# Designing a minibinder against a bacterial DeoR-type protein

A leucine on one of the target's helices stood out at this site, with aromatic, aliphatic and charged side chains of the binder gathered around it. The target was a bacterial HTH DeoR-type domain-containing protein, and the binder was an 85-residue minibinder. All structures and outcomes here were computed, and none was confirmed by experiment.

Target sequence: MLAKQRYTKILELLDKDGIVHTAELVKLMGVSSETIRKDLEYLDSQGRLSRVHGGAVPADSGKPADIPGGYISLQIRNSQNLEQKAAITAKAAGLVSEGQVIALDYGSTSQMMALVLKERFRSLTVVTNSIQNALMLAENPGITIILTGGILNRDEYTLVNEFSSTLESIHIDIMFMTVTGIDPVIGCTDQRLSEIRIQNQMHRSATRTIVLADSTKFGKASLLKICPFEEVDTIVTDSGISPQMESRIRGAGAKLIIA

Starting binder: MKILKVKVNGEEREIPLELIDESEDAPLYRATLPFKNKDGKIGFIEIDVFYTESQKKQAKEVFRVFLNLFKKRGFTLLPESEEKR

Structure prediction before any mutation:
Amino acid sequence: MLAKQRYTKILELLDKDGIVHTAELVKLMGVSSETIRKDLEYLDSQGRLSRVHGGAVPADSGKPADIPGGYISLQIRNSQNLEQKAAITAKAAGLVSEGQVIALDYGSTSQMMALVLKERFRSLTVVTNSIQNALMLAENPGITIILTGGILNRDEYTLVNEFSSTLESIHIDIMFMTVTGIDPVIGCTDQRLSEIRIQNQMHRSATRTIVLADSTKFGKASLLKICPFEEVDTIVTDSGISPQMESRIRGAGAKLIIA
Amino acid sequence: MKILKVKVNGEEREIPLELIDESEDAPLYRATLPFKNKDGKIGFIEIDVFYTESQKKQAKEVFRVFLNLFKKRGFTLLPESEEKR
Repeated sequence: MLAKQRYTKILELLDKDGIVHTAELVKLMGVSSETIRKDLEYLDSQGRLSRVHGGAVPADSGKPADIPGGYISLQIRNSQNLEQKAAITAKAAGLVSEGQVIALDYGSTSQMMALVLKERFRSLTVVTNSIQNALMLAENPGITIILTGGILNRDEYTLVNEFSSTLESIHIDIMFMTVTGIDPVIGCTDQRLSEIRIQNQMHRSATRTIVLADSTKFGKASLLKICPFEEVDTIVTDSGISPQMESRIRGAGAKLIIA
Repeated sequence: MKILKVKVNGEEREIPLELIDESEDAPLYRATLPFKNKDGKIGFIEIDVFYTESQKKQAKEVFRVFLNLFKKRGFTLLPESEEKR
């Protein structure tokens, strides 16, 4: 296998898995550990990845964020529940009109929403704190992209800020909010304080907040509250929601769309 | 207007920053980045950053990360740089 072919495969695995290990690469590619070490040193020198003990991680990243006990990395989350995310976001796109101002937060469902908006609309303004969402949307020249500023969160490739007046000067028609938990009593919740601040700012600036949540998020509460349940206009979910939870959601007064 | 100079893979880029919020504690600036996509179509990305002299290094890092990912996805920041020699 030529060095160029090895580099391509290493980077593909890194994009897929969020980390590569020298021992696994040796086994996969049938070359010596010294060859893999040199490959990783070269790719590091080119800014394509960062070396760590026994392997490599994406360039300019810290440790992977998928530590046992809670947090699952964005790269791993992007591979989960793809059919549900596609159904939810396709249905949610029906709530959007050409020329609207849309806010997108972070995460894998939000990235799928960015893809759908890119493919289906000719004219939108999209406000997001996600670098990945901005990159996806940039493929459509009819979409004006406002990537909010702030402090870089390398775990999510998001910009978070503690002082944001930018959103106060912008009227948002629809915010599509993603959550790690939603419950009629507790409300919308997530795990990261820095992300919650920007999610709340988008929510307060938006005429409508529409929650995109696969069915596994219902009846759950993460550590941190984003907003009360009654402040959500509409929830879009997949067909896996239980009849009991559907009844609770509708009984609490939210519009519920099952994709 | 301020100019932020950022090195990406040995190439220096100049990022103009427009003041949007004059907060004494955390002035906020906007960069408007014209680009060409893989199909040759032109777009713009607006990136807001907190910028004081004490935050200059952080702002450079944000733009360095963004520009690396931007190039990895096949986008060309405008104006185009000269070809490598």

That leucine was target L135, met by binder F66, L69, F70 and R73, all on the first helix. Nearby, the binder's fourth strand paired through backbone hydrogen bonds with the target strand carrying I145 and L147. Each variant was made from, and compared with, the best design so far, called the incumbent.

## 1. Position 16

Substituting P to K at position 16, in the binder's second strand, left predicted affinity about the same. Neither proline nor lysine kept up a contact with the target, so the new charge presumably had little to act on. The starting design remained the incumbent.

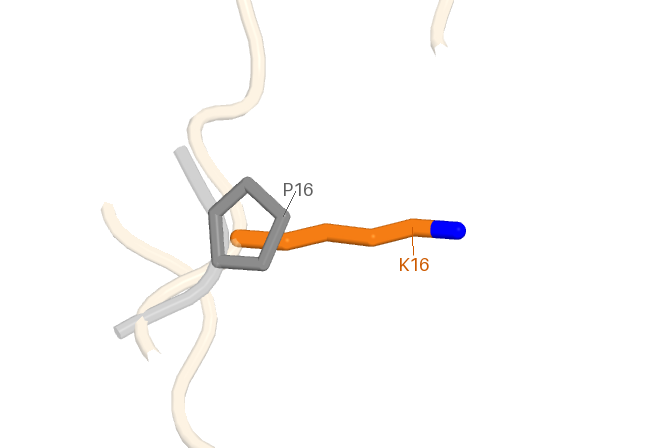
P to K at position 16, with the old side chain gray and the new one orange; target residues, blue in close-ups, are too distant to appear. Here and below, any dashes link polar atoms that lie close in one sampled model; a bond that most other predictions lack is treated as absent in the text.

## 2. Position 45

With I to E at position 45, in the fourth strand, predicted binding was far weaker. Isoleucine had rested against target I145, whereas the glutamate variant could not be placed reliably on the target. Burying a carboxylate against a nonpolar side chain probably cost too much, and isoleucine stayed.

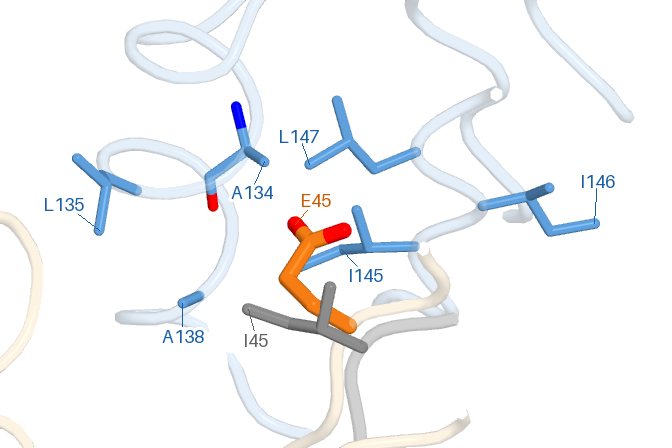
I to E at position 45, laid onto the earlier pose beside target A134, I145 and L147.

## 3. Position 35

The substitution F to Y at position 35, in the third strand, was predicted to boost binding. Phenylalanine had lain against target A138. Tyrosine preserved that contact and added a hydrogen bond to the same residue's backbone. Its hydroxyl likely explained the gain by finding a polar partner while the ring stayed packed. This variant became the incumbent.

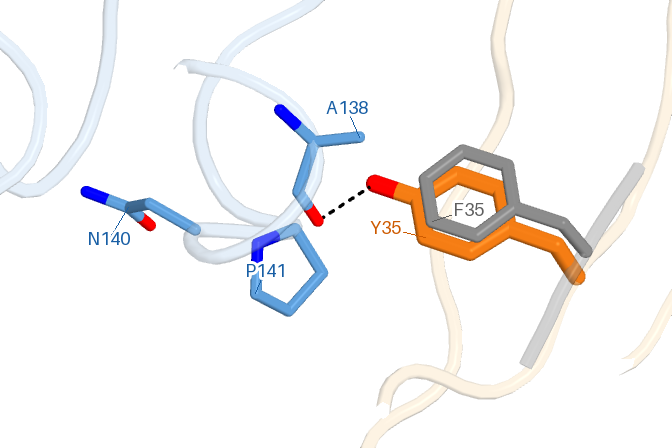
F to Y at position 35, with target A138, N140 and P141.

## 4. Position 62

Predicted affinity held steady after V to I at position 62, on the first helix. Both side chains met target L159, and the extra carbon found no new partner. Added bulk seemed to be tolerated without reward, so valine was retained.

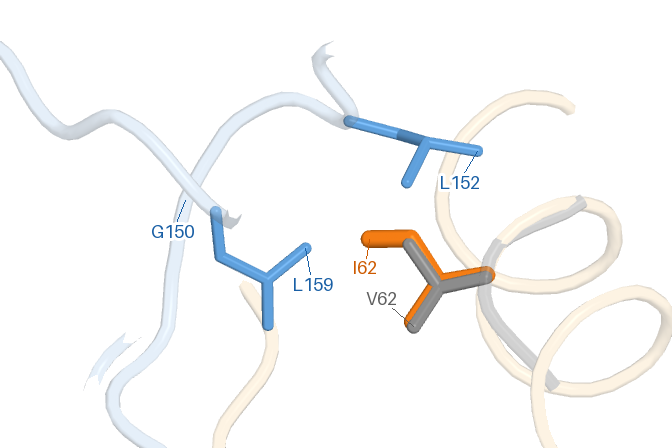
V to I at position 62, near target G150, L152 and L159.

## 5. Position 66

The modelled interface deteriorated sharply with F to Y at position 66. This helix phenylalanine had bridged target L135 and L147, and with tyrosine no dependable binding arrangement emerged. Leucine side chains offer no hydrogen bonds, so the hydroxyl may have been crowded or buried without a partner. The substitution was dropped.

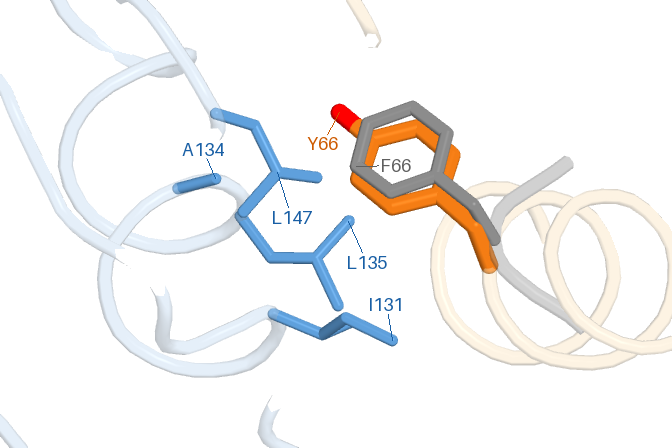
F to Y at position 66, among target I131, A134, L135 and L147.

## 6. Position 70

One helical turn along, F to Y at position 70 greatly decreased predicted affinity. The original ring had leaned on target L135, but the variant's placement was uncertain. A hydroxyl plausibly suited this nonpolar surface poorly, in contrast to binder position 35, where target backbone lay within reach. The incumbent kept F70.

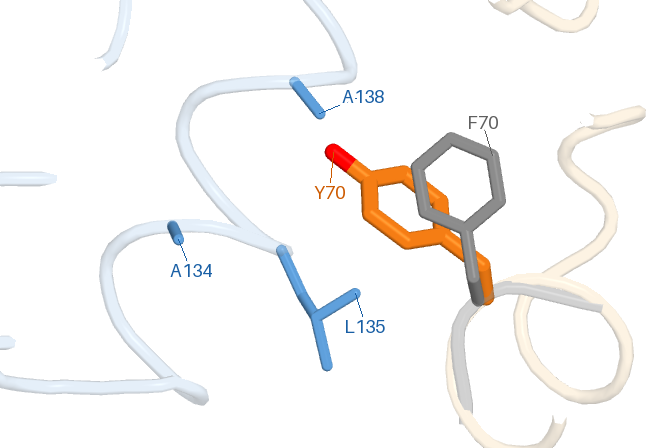
F to Y at position 70, laid onto the earlier pose beside target A134, L135 and A138.

## 7. Position 75

Changing F to W at position 75, in a binder loop, was predicted to diminish binding severely. Phenylalanine had covered target A138 and E139, while the tryptophan variant had no well-defined position on the target. The larger indole may not have fitted against the target helix, and it was not adopted.

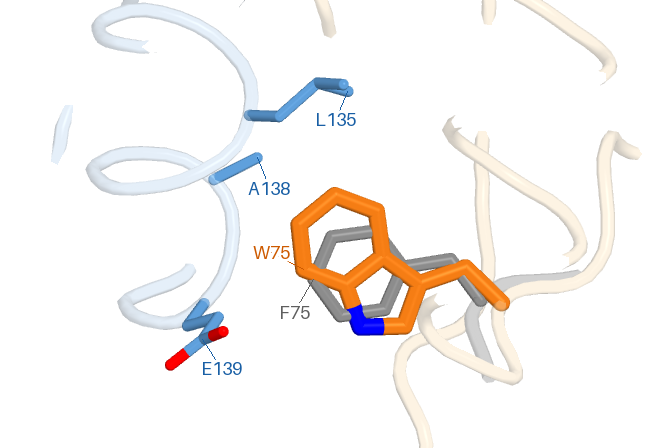
F to W at position 75, with target L135, A138 and E139.

## 8. Position 25

The loop substitution D to K at position 25 made no appreciable difference to predicted binding. Aspartate had touched target F163, and lysine formed no lasting contact. Neither that contact nor the sign of the charge appeared to matter much, and the incumbent stood.

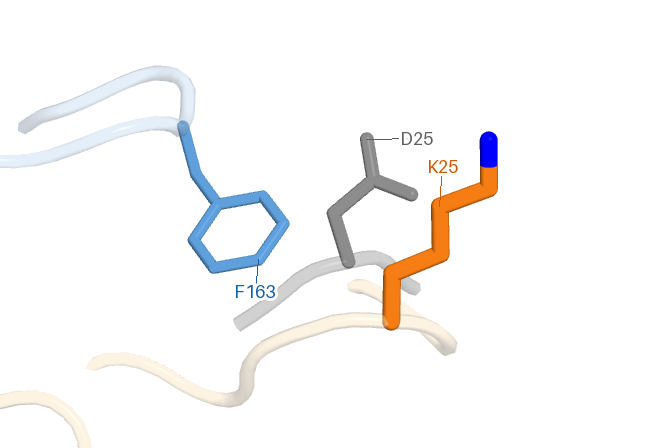
D to K at position 25, near target F163.

## 9. Position 62

After V to A at position 62, the modelled interface was about as good as before. Valine had sat against target L159, whereas alanine only grazed it and target G150. Binder L28 also lost its contact with target T166. Since both larger and smaller side chains were tolerated, close packing at position 62 seemed to contribute little. Valine stayed.

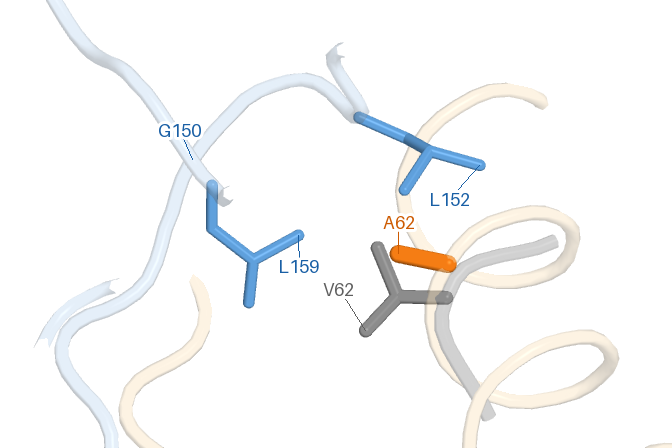
V to A at position 62, with target G150, L152 and L159.

## 10. Position 35

Predicted affinity decreased steeply with Y to I at position 35. Tyrosine's packing and hydrogen bond at target A138 disappeared, and isoleucine found no stable partner. Binder N37 also lost its hydrogen bond to the backbone of target E139, while binder L28 and I45 parted from target T166 and I145, respectively. An aromatic ring's reach apparently helped seat the wider sheet, and Y35 was kept.

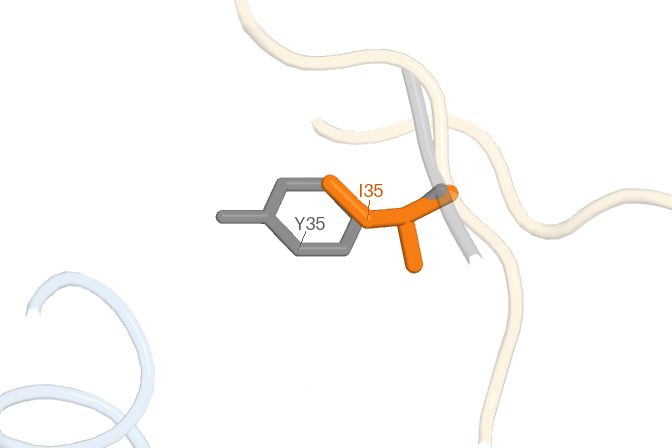
Y to I at position 35, with the old binder laid onto the new pose and no target residue near enough to draw.

## 11. Position 75

With F to R at position 75, predicted binding was weaker. Arginine merely brushed target E139, where phenylalanine had engaged both A138 and E139, and the binder shifted. Binder Y35 lost its packing and hydrogen bond at target A138, and binder A26 replaced L28 against target T166. Binder D48 gained a backbone hydrogen bond with target I145 and contact with I146, evidently without making up the loss. Together with the tryptophan result, this suggested a need for a moderately sized nonpolar ring. F75 remained.

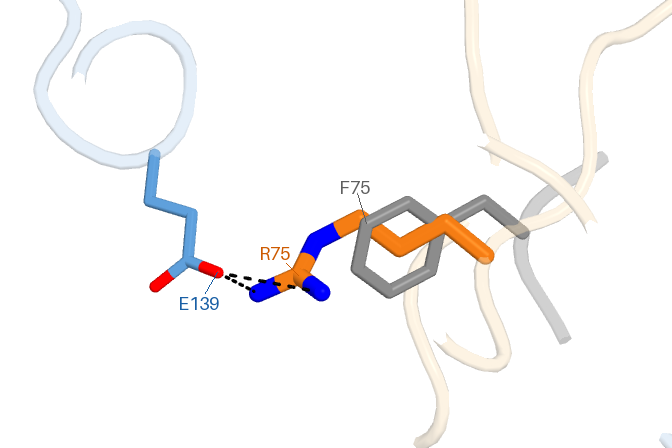
F to R at position 75 near target E139, with the old binder laid onto the new pose.

## 12. Position 58

Substituting Q to W at position 58, on the first helix, left predicted affinity essentially unchanged. Glutamine and tryptophan each lay against target I151. The large ring reached no additional residue, which may be why it brought no benefit, and it was not carried forward.

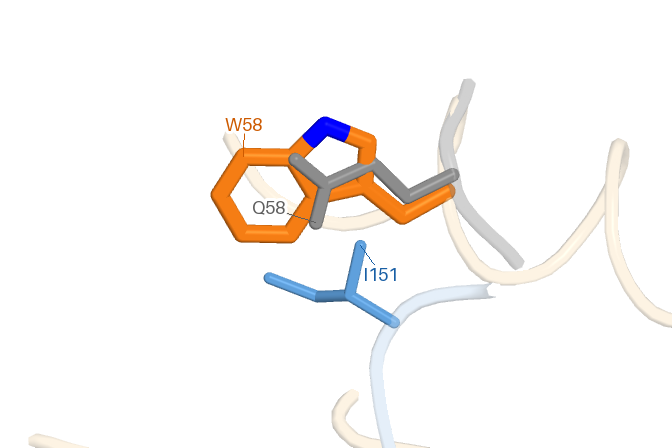
Q to W at position 58, beside target I151.

## 13. Position 69

The helix substitution L to D at position 69 made predicted binding much weaker. Leucine had nestled against target L135 and Y157, and with aspartate the complex could not be modelled with confidence. A short, charged side chain probably gave up that hydrophobic packing while being costly to strip of water. The incumbent was unchanged.

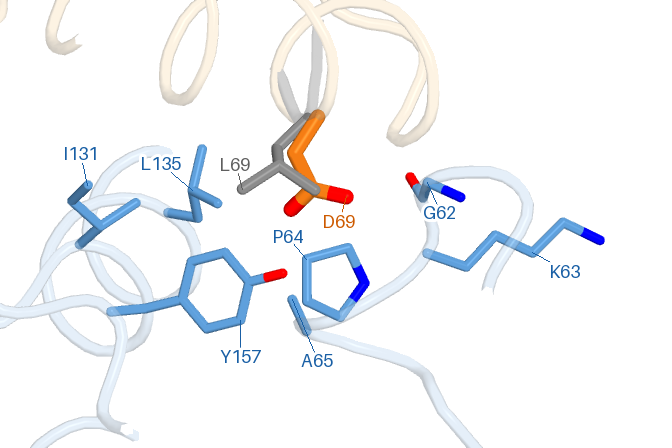
L to D at position 69, laid onto the earlier pose near target residues including I131, L135 and Y157.

## 14. Position 66

The modelled interface deteriorated with F to L at position 66. Phenylalanine's packing against target L135 and L147 gave way to glancing contacts with those residues and target I131. Leucine, though nonpolar, seemed too small to fill the space, a milder fault than tyrosine's added hydroxyl. The binder retained F66.

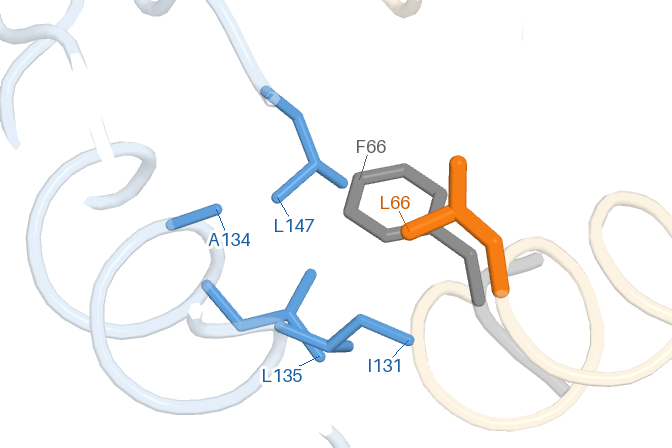
F to L at position 66, among target I131, A134, L135 and L147.

## 15. Position 69

A large decrease in predicted affinity followed L to K at position 69. Where leucine had joined target L135 and Y157, the lysine variant yielded no trustworthy arrangement to inspect. Both signs of charge had now fared badly, pointing to a need for a nonpolar side chain here. Leucine stayed.

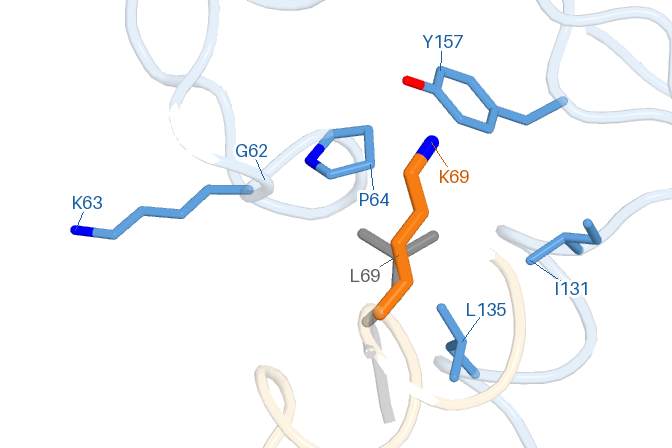
L to K at position 69, laid onto the earlier pose near target residues including K63, L135 and Y157.

## 16. Position 46

In the fourth strand, E to L at position 46 was predicted to boost binding greatly. Both residues formed backbone hydrogen bonds with target I145 and L147 and rested against target I146, so the contacts alone did not explain the gain. One plausible reading was that leucine gave I146 a hydrophobic neighbour across the strand pair and avoided partly burying a charge. This variant, which also carried Y35, became the incumbent.

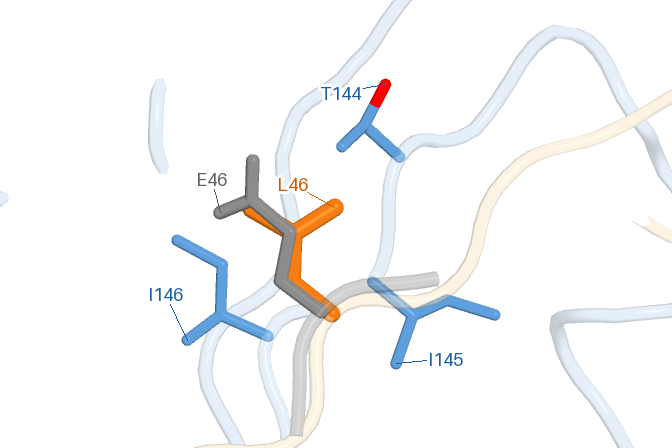
E to L at position 46, with target T144, I145 and I146.

## 17. Position 45

Predicted affinity decreased with I to T at position 45. Threonine still met target I145, as isoleucine had, so no lost partner accounted for the result. Both are beta-branched and suit strands, but the smaller, more polar threonine probably offered poorer hydrophobic packing while avoiding the heavier cost of glutamate's charge. Isoleucine was kept.

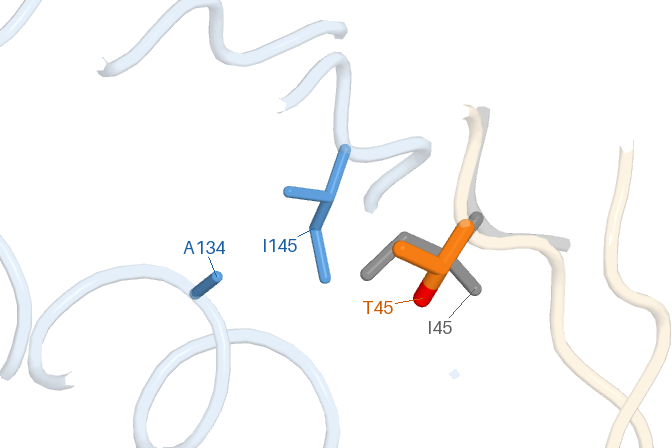
I to T at position 45, beside target A134 and I145.

## What the target wanted from a binder

The best design overall was variant 16, combining F to Y at position 35 with E to L at position 46. Its predicted binding was far stronger than the starting design's, and its interface was modelled with confidence.

Final binder: MKILKVKVNGEEREIPLELIDESEDAPLYRATLPYKNKDGKIGFILIDVFYTESQKKQAKEVFRVFLNLFKKRGFTLLPESEEKR

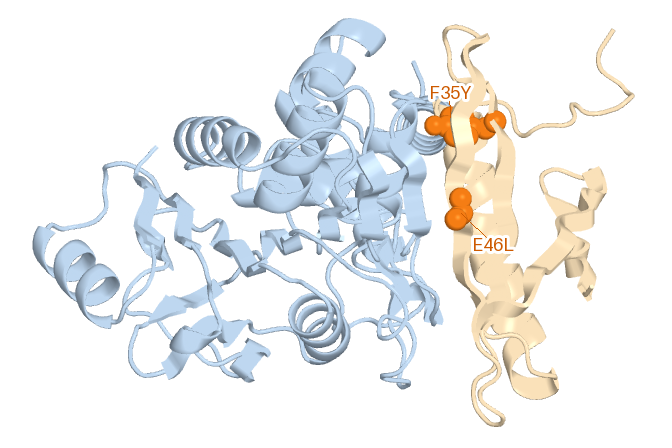
The whole final complex, with the target pale blue, the binder pale orange and the side chains that differ from the start as orange spheres.

The predictions favored a binder strand paired with the backbone of target I145 and L147 and carrying nonpolar side chains: isoleucine at binder position 45 and leucine at 46. Around target L135, they favored binder F66, L69 and F70. At target A138, they preferred phenylalanine at binder position 75 and an aromatic ring at 35, best of all a tyrosine hydrogen bonded to the target backbone. Binder positions 16, 25, 58 and 62 were indifferent to the substitutions tried.

The changes to avoid in the binder, according to these predictions, were glutamate at 45 or 46, threonine at 45, either charge at 69, tyrosine at 66 or 70, an aliphatic replacement for the ring at 35 or 66, and tryptophan or arginine at 75. Across these positions, the modelled interface favored well-fitted nonpolar side chains, with an added hydroxyl only where it had a partner.